The target is phytanoyl-CoA dioxygenase domain-containing protein 1, a vertebrate protein, shown here in what may be only part of its full sequence. The site includes an exposed strand edge, with helices on one side and loops rich in tryptophan and proline on the other.

Target sequence: ALHALDPVFRDVTFSTKVKEVARKAGLQEPVVVQSMYIFKQPGIGGEVTPHQDASFLHTEPLGRVLGFWVALEDADLDNGCLWFLPGSHREGVSRRLVRRPDGEFPRTGFEGSEPPYPDEGFVAVPVKQGNQVLIHGEVVHRSSANRSPRSRHAYTFHLMEARGSQWSTRNWCDAGSTPPPPTDLAS

The starting design is a 64-residue minibinder: MDFEILEIVFEKFLELAKEFVKKHNWKNFVLHIFFNPKTKRASMYVYDFDTGEEYMDEGDLKEV

Structure prediction before any mutation:
């Protein structure tokens, strides 16, 4: 089950190639803040609706988060590939998932609201097994439901620029009281 | 914090998660490893879709 994950985790996430890509993208001091193994079940794997990763992985200033999405199996139109809204990163984030004050429930909630994202603007990005897609922290993207008989496994991780950047104190996670990761982030 | 230290932390959590998944024979799950760059603590979360069971752990860098 996890056998396919070990090589990607060990050989990619912390590789010199990832450091070089990060440098070319303008990150001077990248830090891995998250990795996630994502399983989209055959036939019933749900849609991940349009979102921006920086709504969850929020920094001050914006523009400091870069995602890597690696296909562990072919991802195509039938089994839930990614779709992107080109140019959508230019407007910042529309909403933020924030930790609520102690004692409030649910423990997290959104500040802000999403504008409508017309379907016609999204572009599908099928990915062959072993290849990856870079995801700007503020680009709007989604993944379709998996209604096919094939699974769709993916591995994703995110870098944050540590130089001159502040991880938001209101982000959903906090050591010792972290709620389960938001499913909206699991494209 | 540099990549070498983070790699050690993430690898420790990955190995713990793998041991747990293997022990319980979970096959369809999500695995999330997170590092909070402000508090310098790391966490790991696994959720099995077939059983609905979950496992979480966290700690600081010296504990990993």
């Amino acid at each position: 089950a996890l056998h396919a994950l070990d090589p990607v985790f060990r050989d990619v996430t912390f590789s010199t190639k990832v450091k070089e890509v990060a440098r070319k993208a303008g990150l001077q001091e990248p830090v891995v803040v998250q990795s996630m193994y994502i399983f989209k079940q055959p036939g019933i794997g749900g849609e991940v609706t349009p979102h921006q990763d920086a709504s969850f992985l929020h920094t001050e200033p914006l523009g400091r988060v870069l995602g890597f999405w690696v296909a562990l199996e072919d991802a195509d139109l039938d089994n839930g590939c990614l779709w992107f809204l080109p140019g959508s990163h230019r407007e910042g984030v529309s909403r933020r998932l924030v930790r609520r004050p102690d004692g409030e429930f649910p423990r997290t909630g959104f500040e802000g609201s999403e504008p409508p994202y017309p379907d016609e603007g999204f572009v599908a990005v099928p990915v062959k097994q072993g290849n990856q897609v870079l995801i700007h922290g503020e680009v709007v993207h989604r993944s379709s439901a998996n209604r096919s008989p094939r699974s769709r496994h993916a591995y994703t991780f995110h870098l944050m620029e540590a130089r001159g950047s502040q991880w938001s104190t209101r982000n959903w996670c906090d050591a010792g009281s972290t709620p389960p990761p938001p499913t909206d982030l699991a494209s | 914090m540099d990549f070498e230290i983070l790699e050690i932390v993430f690898e420790k959590f990955l190995e713990l998660a793998k041991e747990f998944v293997k022990k319980h024979n979970w096959k369809n799950f999500v695995l999330h490893i997170f590092f909070n760059p402000k508090t310098k603590r790391a966490s790991m979360y696994v959720y099995d879709f077939d059983t609905g069971e979950e496992y979480m752990d966290e700690g600081d860098l010296k504990e990993v």

All structures and binding effects described here come from computer models, and none has been measured in an experiment.

At the start, binder L31, I33 and F35 form backbone hydrogen bonds with target Y37, S35 and V33, pairing strand with strand. The binder's helix lies against target F9 and F14. Each variant carries mutations in the binder and is compared with the parent, the best design so far.

What happens with L to Q at position 6, L to H at 14, N to D at 36 and P to K at 37?

Result: The variant is predicted to bind much worse. In the parent, binder L6 rests on target V31, L14 on target F9, and P37 on target V33, M160 and W167, while N36 only grazes the surface. Three nonpolar contact residues become polar together, but the variant has no reliable pose to show which change matters. The starting design remains the parent.

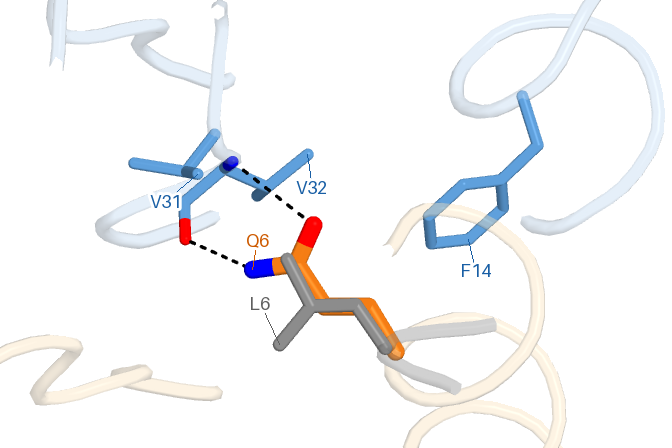
L to Q at position 6 near target F14, V31 and V32, with the old side chain gray, the new one orange and target residues blue. The close-ups each come from a single predicted structure, whose polar contacts are dashed; the discussion ignores those that don't recur across predictions.

How about L to F at position 14 with P to A at 37?

Result: The predicted effect is negative, and both mutations are dropped. Phenylalanine puts a rigid ring where leucine meets target F9. Alanine frees the binder's loop and offers less surface to target V33, M160 and W167. Either might hurt, though the model cannot place this variant with confidence.

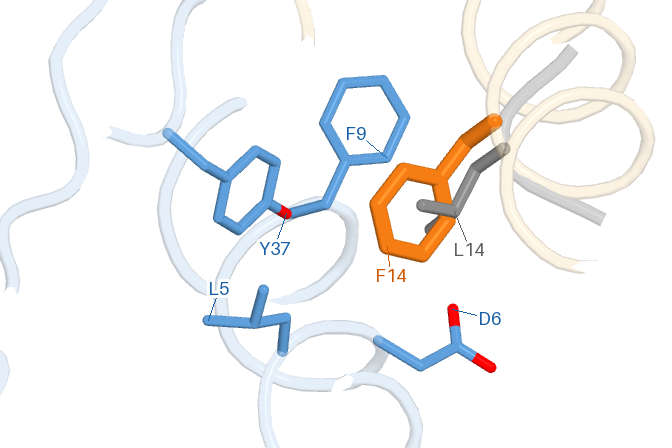
L to F at position 14, beside target L5, D6, F9 and Y37.

What comes of E to I at position 7 and E to G at 58?

Result: This variant is expected to be a weaker binder, so the parent stays. Binder E7 lies against target F14, and E58 only brushes target residues 176 to 178. Glycine in a strand could loosen the binder's fold, but no dependable pose exists to support that explanation.

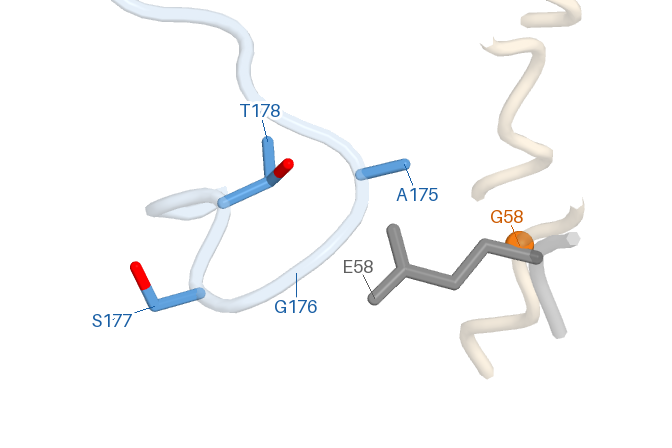
E to G at position 58, near target A175, G176, S177 and T178.

What about K to R at position 18 and K to H at 38?

Result: The pair is predicted to bind worse and is set aside. Binder K18 touches target L2 and forms a salt bridge with target D6, close to the like-charged target R10. Binder K38 leans on target W167 and T169. Arginine keeps the charge and histidine largely loses it, but with the pose uncertain, the cause is unclear.

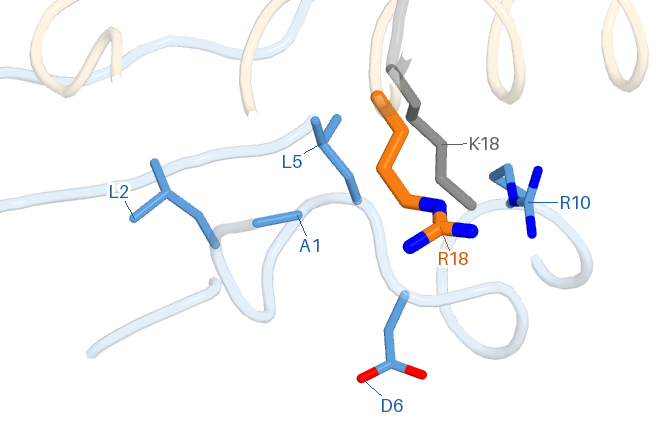
K to R at position 18, with target L2, L5, D6 and R10.

What follows from F to Q at position 10 and S to R at 43?

Result: The predicted effect is positive, and this variant becomes the parent. Binder F10 in the helix sits among target F9, F14, V32 and S35. Glutamine keeps the F14 contact and adds hydrogen bonds to target S35 and Y155, suggesting that this greasy-looking spot also rewards a polar tip. On the binder's second strand, R43 reaches lightly toward target C173 and residues 175 to 177, whereas serine has no steady contact. The two mutations share the credit.

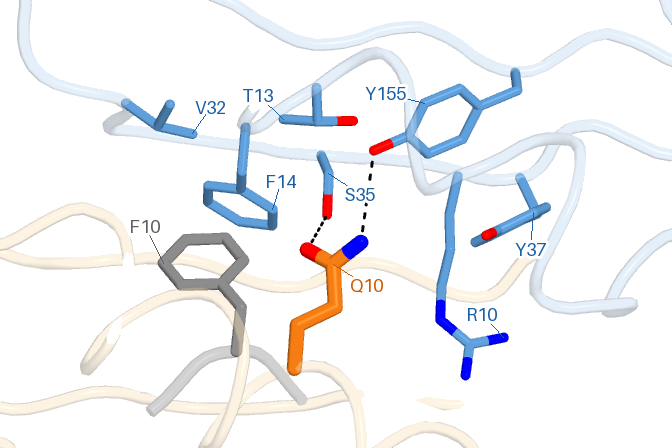
F to Q at position 10, among target F14, V32, S35 and Y155.

How does the design respond to E to Q at position 11, L to M at 31, H to I at 32 and Y to F at 45?

Result: It is expected to be a much weaker binder, and nothing is kept. The mutations remove the charge behind binder E11's salt bridge to target R10, and the ring through which H32 hydrogen bonds to target Q34. Binder L31 lies on target Y37, while Y45 has no steady contact in this parent. Lost polar interactions may contribute, but the variant's placement is too uncertain to tell.

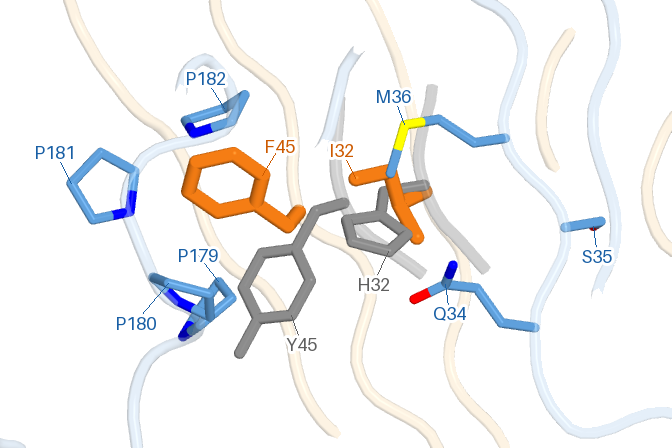
H to I at position 32 and Y to F at 45, laid onto the parent's pose near target Q34, M36, P180 and P181.

What do L to Q at position 6 and L to I at 31 do together?

Result: This variant is predicted to bind much better and takes over as the parent. Binder L6 touches target F14. Glutamine keeps that contact, adds one with target V32 and hydrogen bonds to its backbone. At position 31, isoleucine preserves the backbone bond to target Y37 while its side chain meets target F9 instead. Its branched shape also suits a strand, so both mutations plausibly help. Q6 appears in the first variant too, a reminder that a group's outcome does not judge each member.

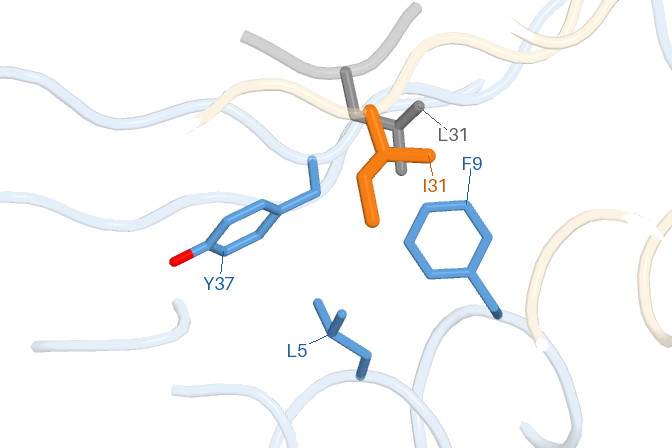
L to I at position 31, beside target L5, F9 and Y37.

What is the effect of H to N at position 32 and F to M at 34?

Result: Predicted binding is about the same, and the parent is retained. Like histidine, binder N32 hydrogen bonds to target Q34 and touches M36. It loses target W172 and P181 but gains a bond to the backbone of target S35. At position 34, methionine trades target V33 and W167 for Q34 and W172. The gains and losses may simply balance.

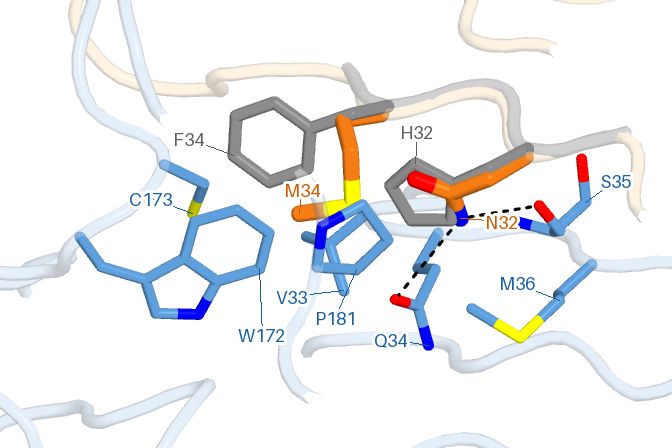
H to N at position 32 and F to M at 34, near target Q34, S35, M36 and W172.

How do V to I at position 21 and V to A at 30 fare?

Result: The predicted effect is strongly negative, so neither is carried forward. The binder adopts a different pose. Position 21 loses its contact with target L2, and position 30 leaves target M36 to barely reach Y37. These small local changes do not explain why the whole binder moves.

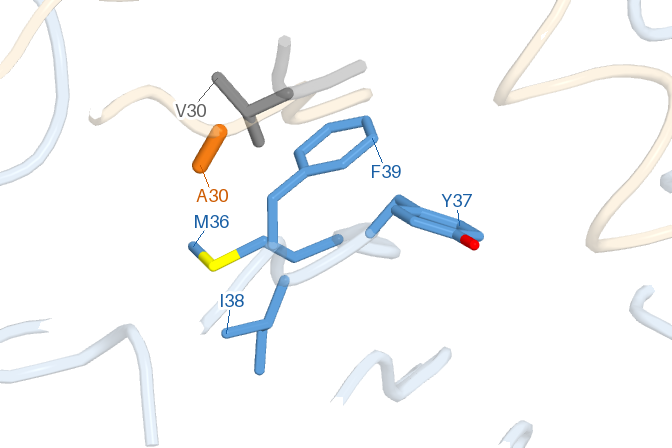
V to A at position 30, alongside target M36, Y37, I38 and F39.

What happens with K to E at position 38 and E to Q at 54?

Result: The variant is expected to be a far weaker binder, leaving the parent in place. Binder K38 touches target T169, whereas E38 meets target W167 and hydrogen bonds to Q166. Position 54 goes from no steady contact to grazing target P181. However, the pose shifts, and binder E11 and E15 both lose target R10. Those distant losses may outweigh the local gains.

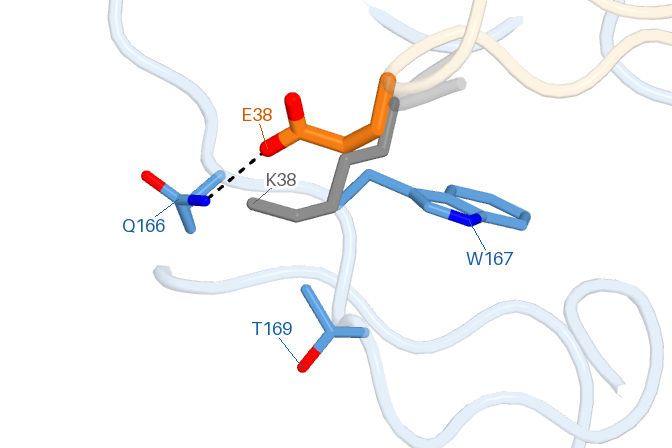
K to E at position 38, near target Q166, W167 and T169.

What about Q to Y at position 6, L to V at 14, H to L at 32 and F to V at 49?

Result: This set is predicted to bind much worse and is discarded. The pose shifts, taking binder position 6 from target F14 and V32 to V21 and Q132, and position 14 from target L5, D6 and F9 to L72 and Q129. Binder L32 still touches target Q34 but cannot hydrogen bond through its side chain, and V49 loses phenylalanine's faint contacts. The helix leaving its patch is a likely cost.

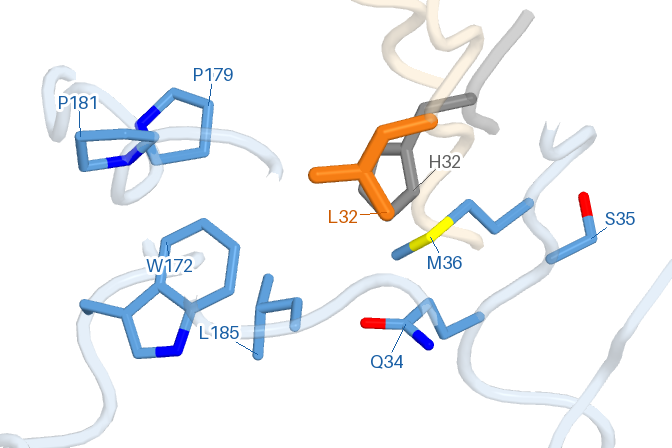
H to L at position 32, near target Q34, M36 and W172.

What comes of E to L at position 7, F to M at 34, N to L at 36 and R to Y at 43?

Result: The predicted effect is large and negative, and the parent stands. Binder L7 adds target F9 to its F14 contact, and M34 again moves toward target W172. But binder N36 and R43 hydrogen bond to the backbones of target C173 and P179, while their replacements only rest against target C173 and T178. This loop may need polar partners more than extra nonpolar surface.

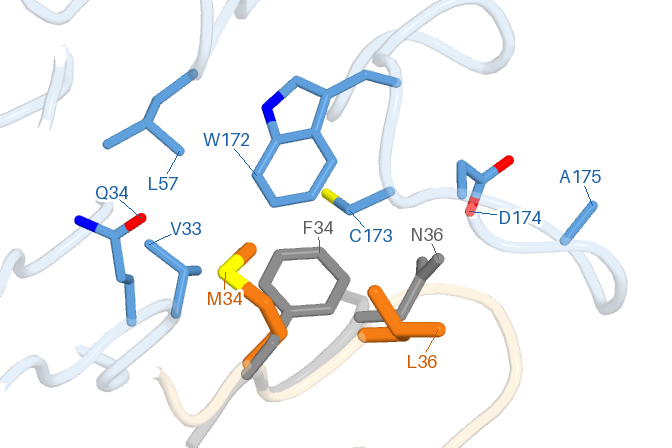
F to M at position 34 and N to L at 36, near target Q34, W172, C173 and A175.

How does the design fare with E to L at position 15, F to Y at 29, F to N at 35 and Y to H at 45?

Result: A much weaker binder is expected, and the mutations are dropped. In the parent, binder E15 forms a salt bridge with target R10, F29 touches target L2 and Y37, F35 covers target V32 and V33, and Y45 lies on target P180 and P181. Making three aromatic contacts more polar could be costly, though no trustworthy pose is available to check.

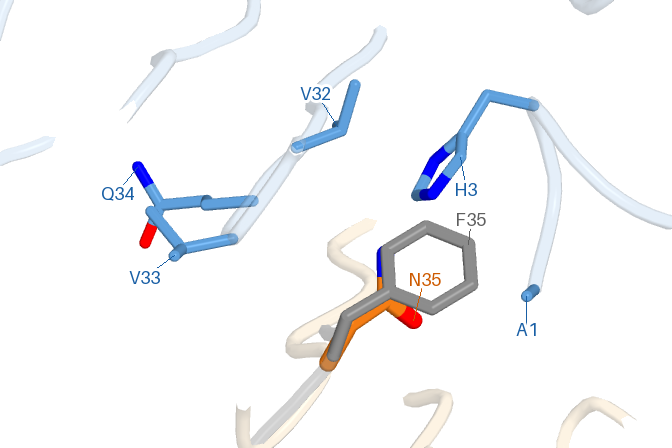
F to N at position 35, near target V32, V33 and Q34.

What follows from V to E at position 21, F to Y at 29, F to V at 34 and F to L at 49?

Result: The variant is predicted to bind far worse, so the parent is unchanged. Binder E21 still touches target L2, but position 29 leaves target L2 and Y37 for F39. Binder V34 gives up target V33 and W167 for W172, and L49 settles on target I38 and K40. Elsewhere, binder Q10 and I33 lose contacts with target F9. With so much rearranged, no single mutation can be blamed.

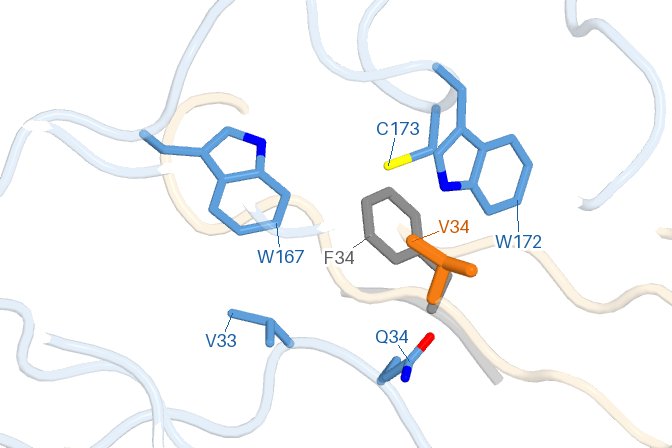
F to V at position 34, among target V33, W167, W172 and C173.

What is the effect of I to K at position 5, L to W at 14, V to A at 30 and K to E at 38?

Result: This variant is expected to be a stronger binder and becomes the parent. Binder W14 keeps leucine's contacts with target L5, D6 and F9, adds R10 and hydrogen bonds to D6, something leucine's side chain cannot do. Position 5 has no steady contact before or after. Binder A30 leaves target M36 and skims Y37 and F39, while position 38 moves from target T169 to W167. Tryptophan is a plausible contributor, but it is not tested alone. A30 and E38 both appear in earlier losing variants, so their effects may depend on context.

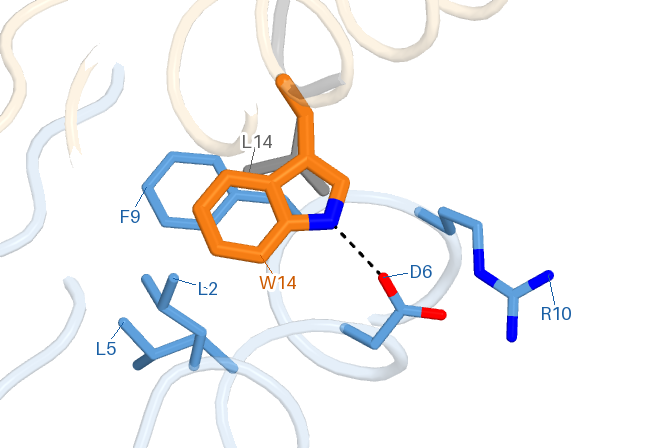
L to W at position 14, with target L5, D6, F9 and R10.

That variant is the best overall. It has a confidently modelled interface and is predicted to bind much better than the starting design, carrying K5, Q6, Q10, W14, A30, I31, E38 and R43.

Final sequence: MDFEKQEIVQEKFWELAKEFVKKHNWKNFAIHIFFNPETKRARMYVYDFDTGEEYMDEGDLKEV

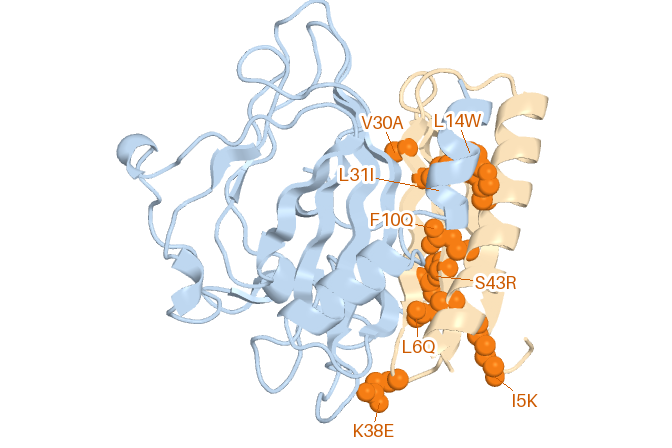
The final complex, with the target pale blue, the binder pale orange and side chains that differ from the start as orange spheres.

So what does this target want? The predictions favor a binder strand paired with target V33, S35 and Y37, with nonpolar side chains at binder positions 31, 33 and 35 covering target F9, V32 and V33. On the binder's helix, they favor F3 against target F14, glutamines at 6 and 10 to reach the target's V32 backbone, S35 and Y155, and tryptophan at 14 beside K18, both engaging target D6. Around the edges, the best model keeps binder F29 on target Y37, P37 on target W167, and R43 hydrogen bonding to the loop around target A175. Binder positions 32 and 34 tolerate asparagine and methionine together.

The predictions disfavor variants that replace binder P37, strip the aromatic rings from the paired strand along with other changes, or swap several hydrogen-bonding side chains for greasy ones. Because every variant combines mutations, these are clues about individual positions rather than firm rules.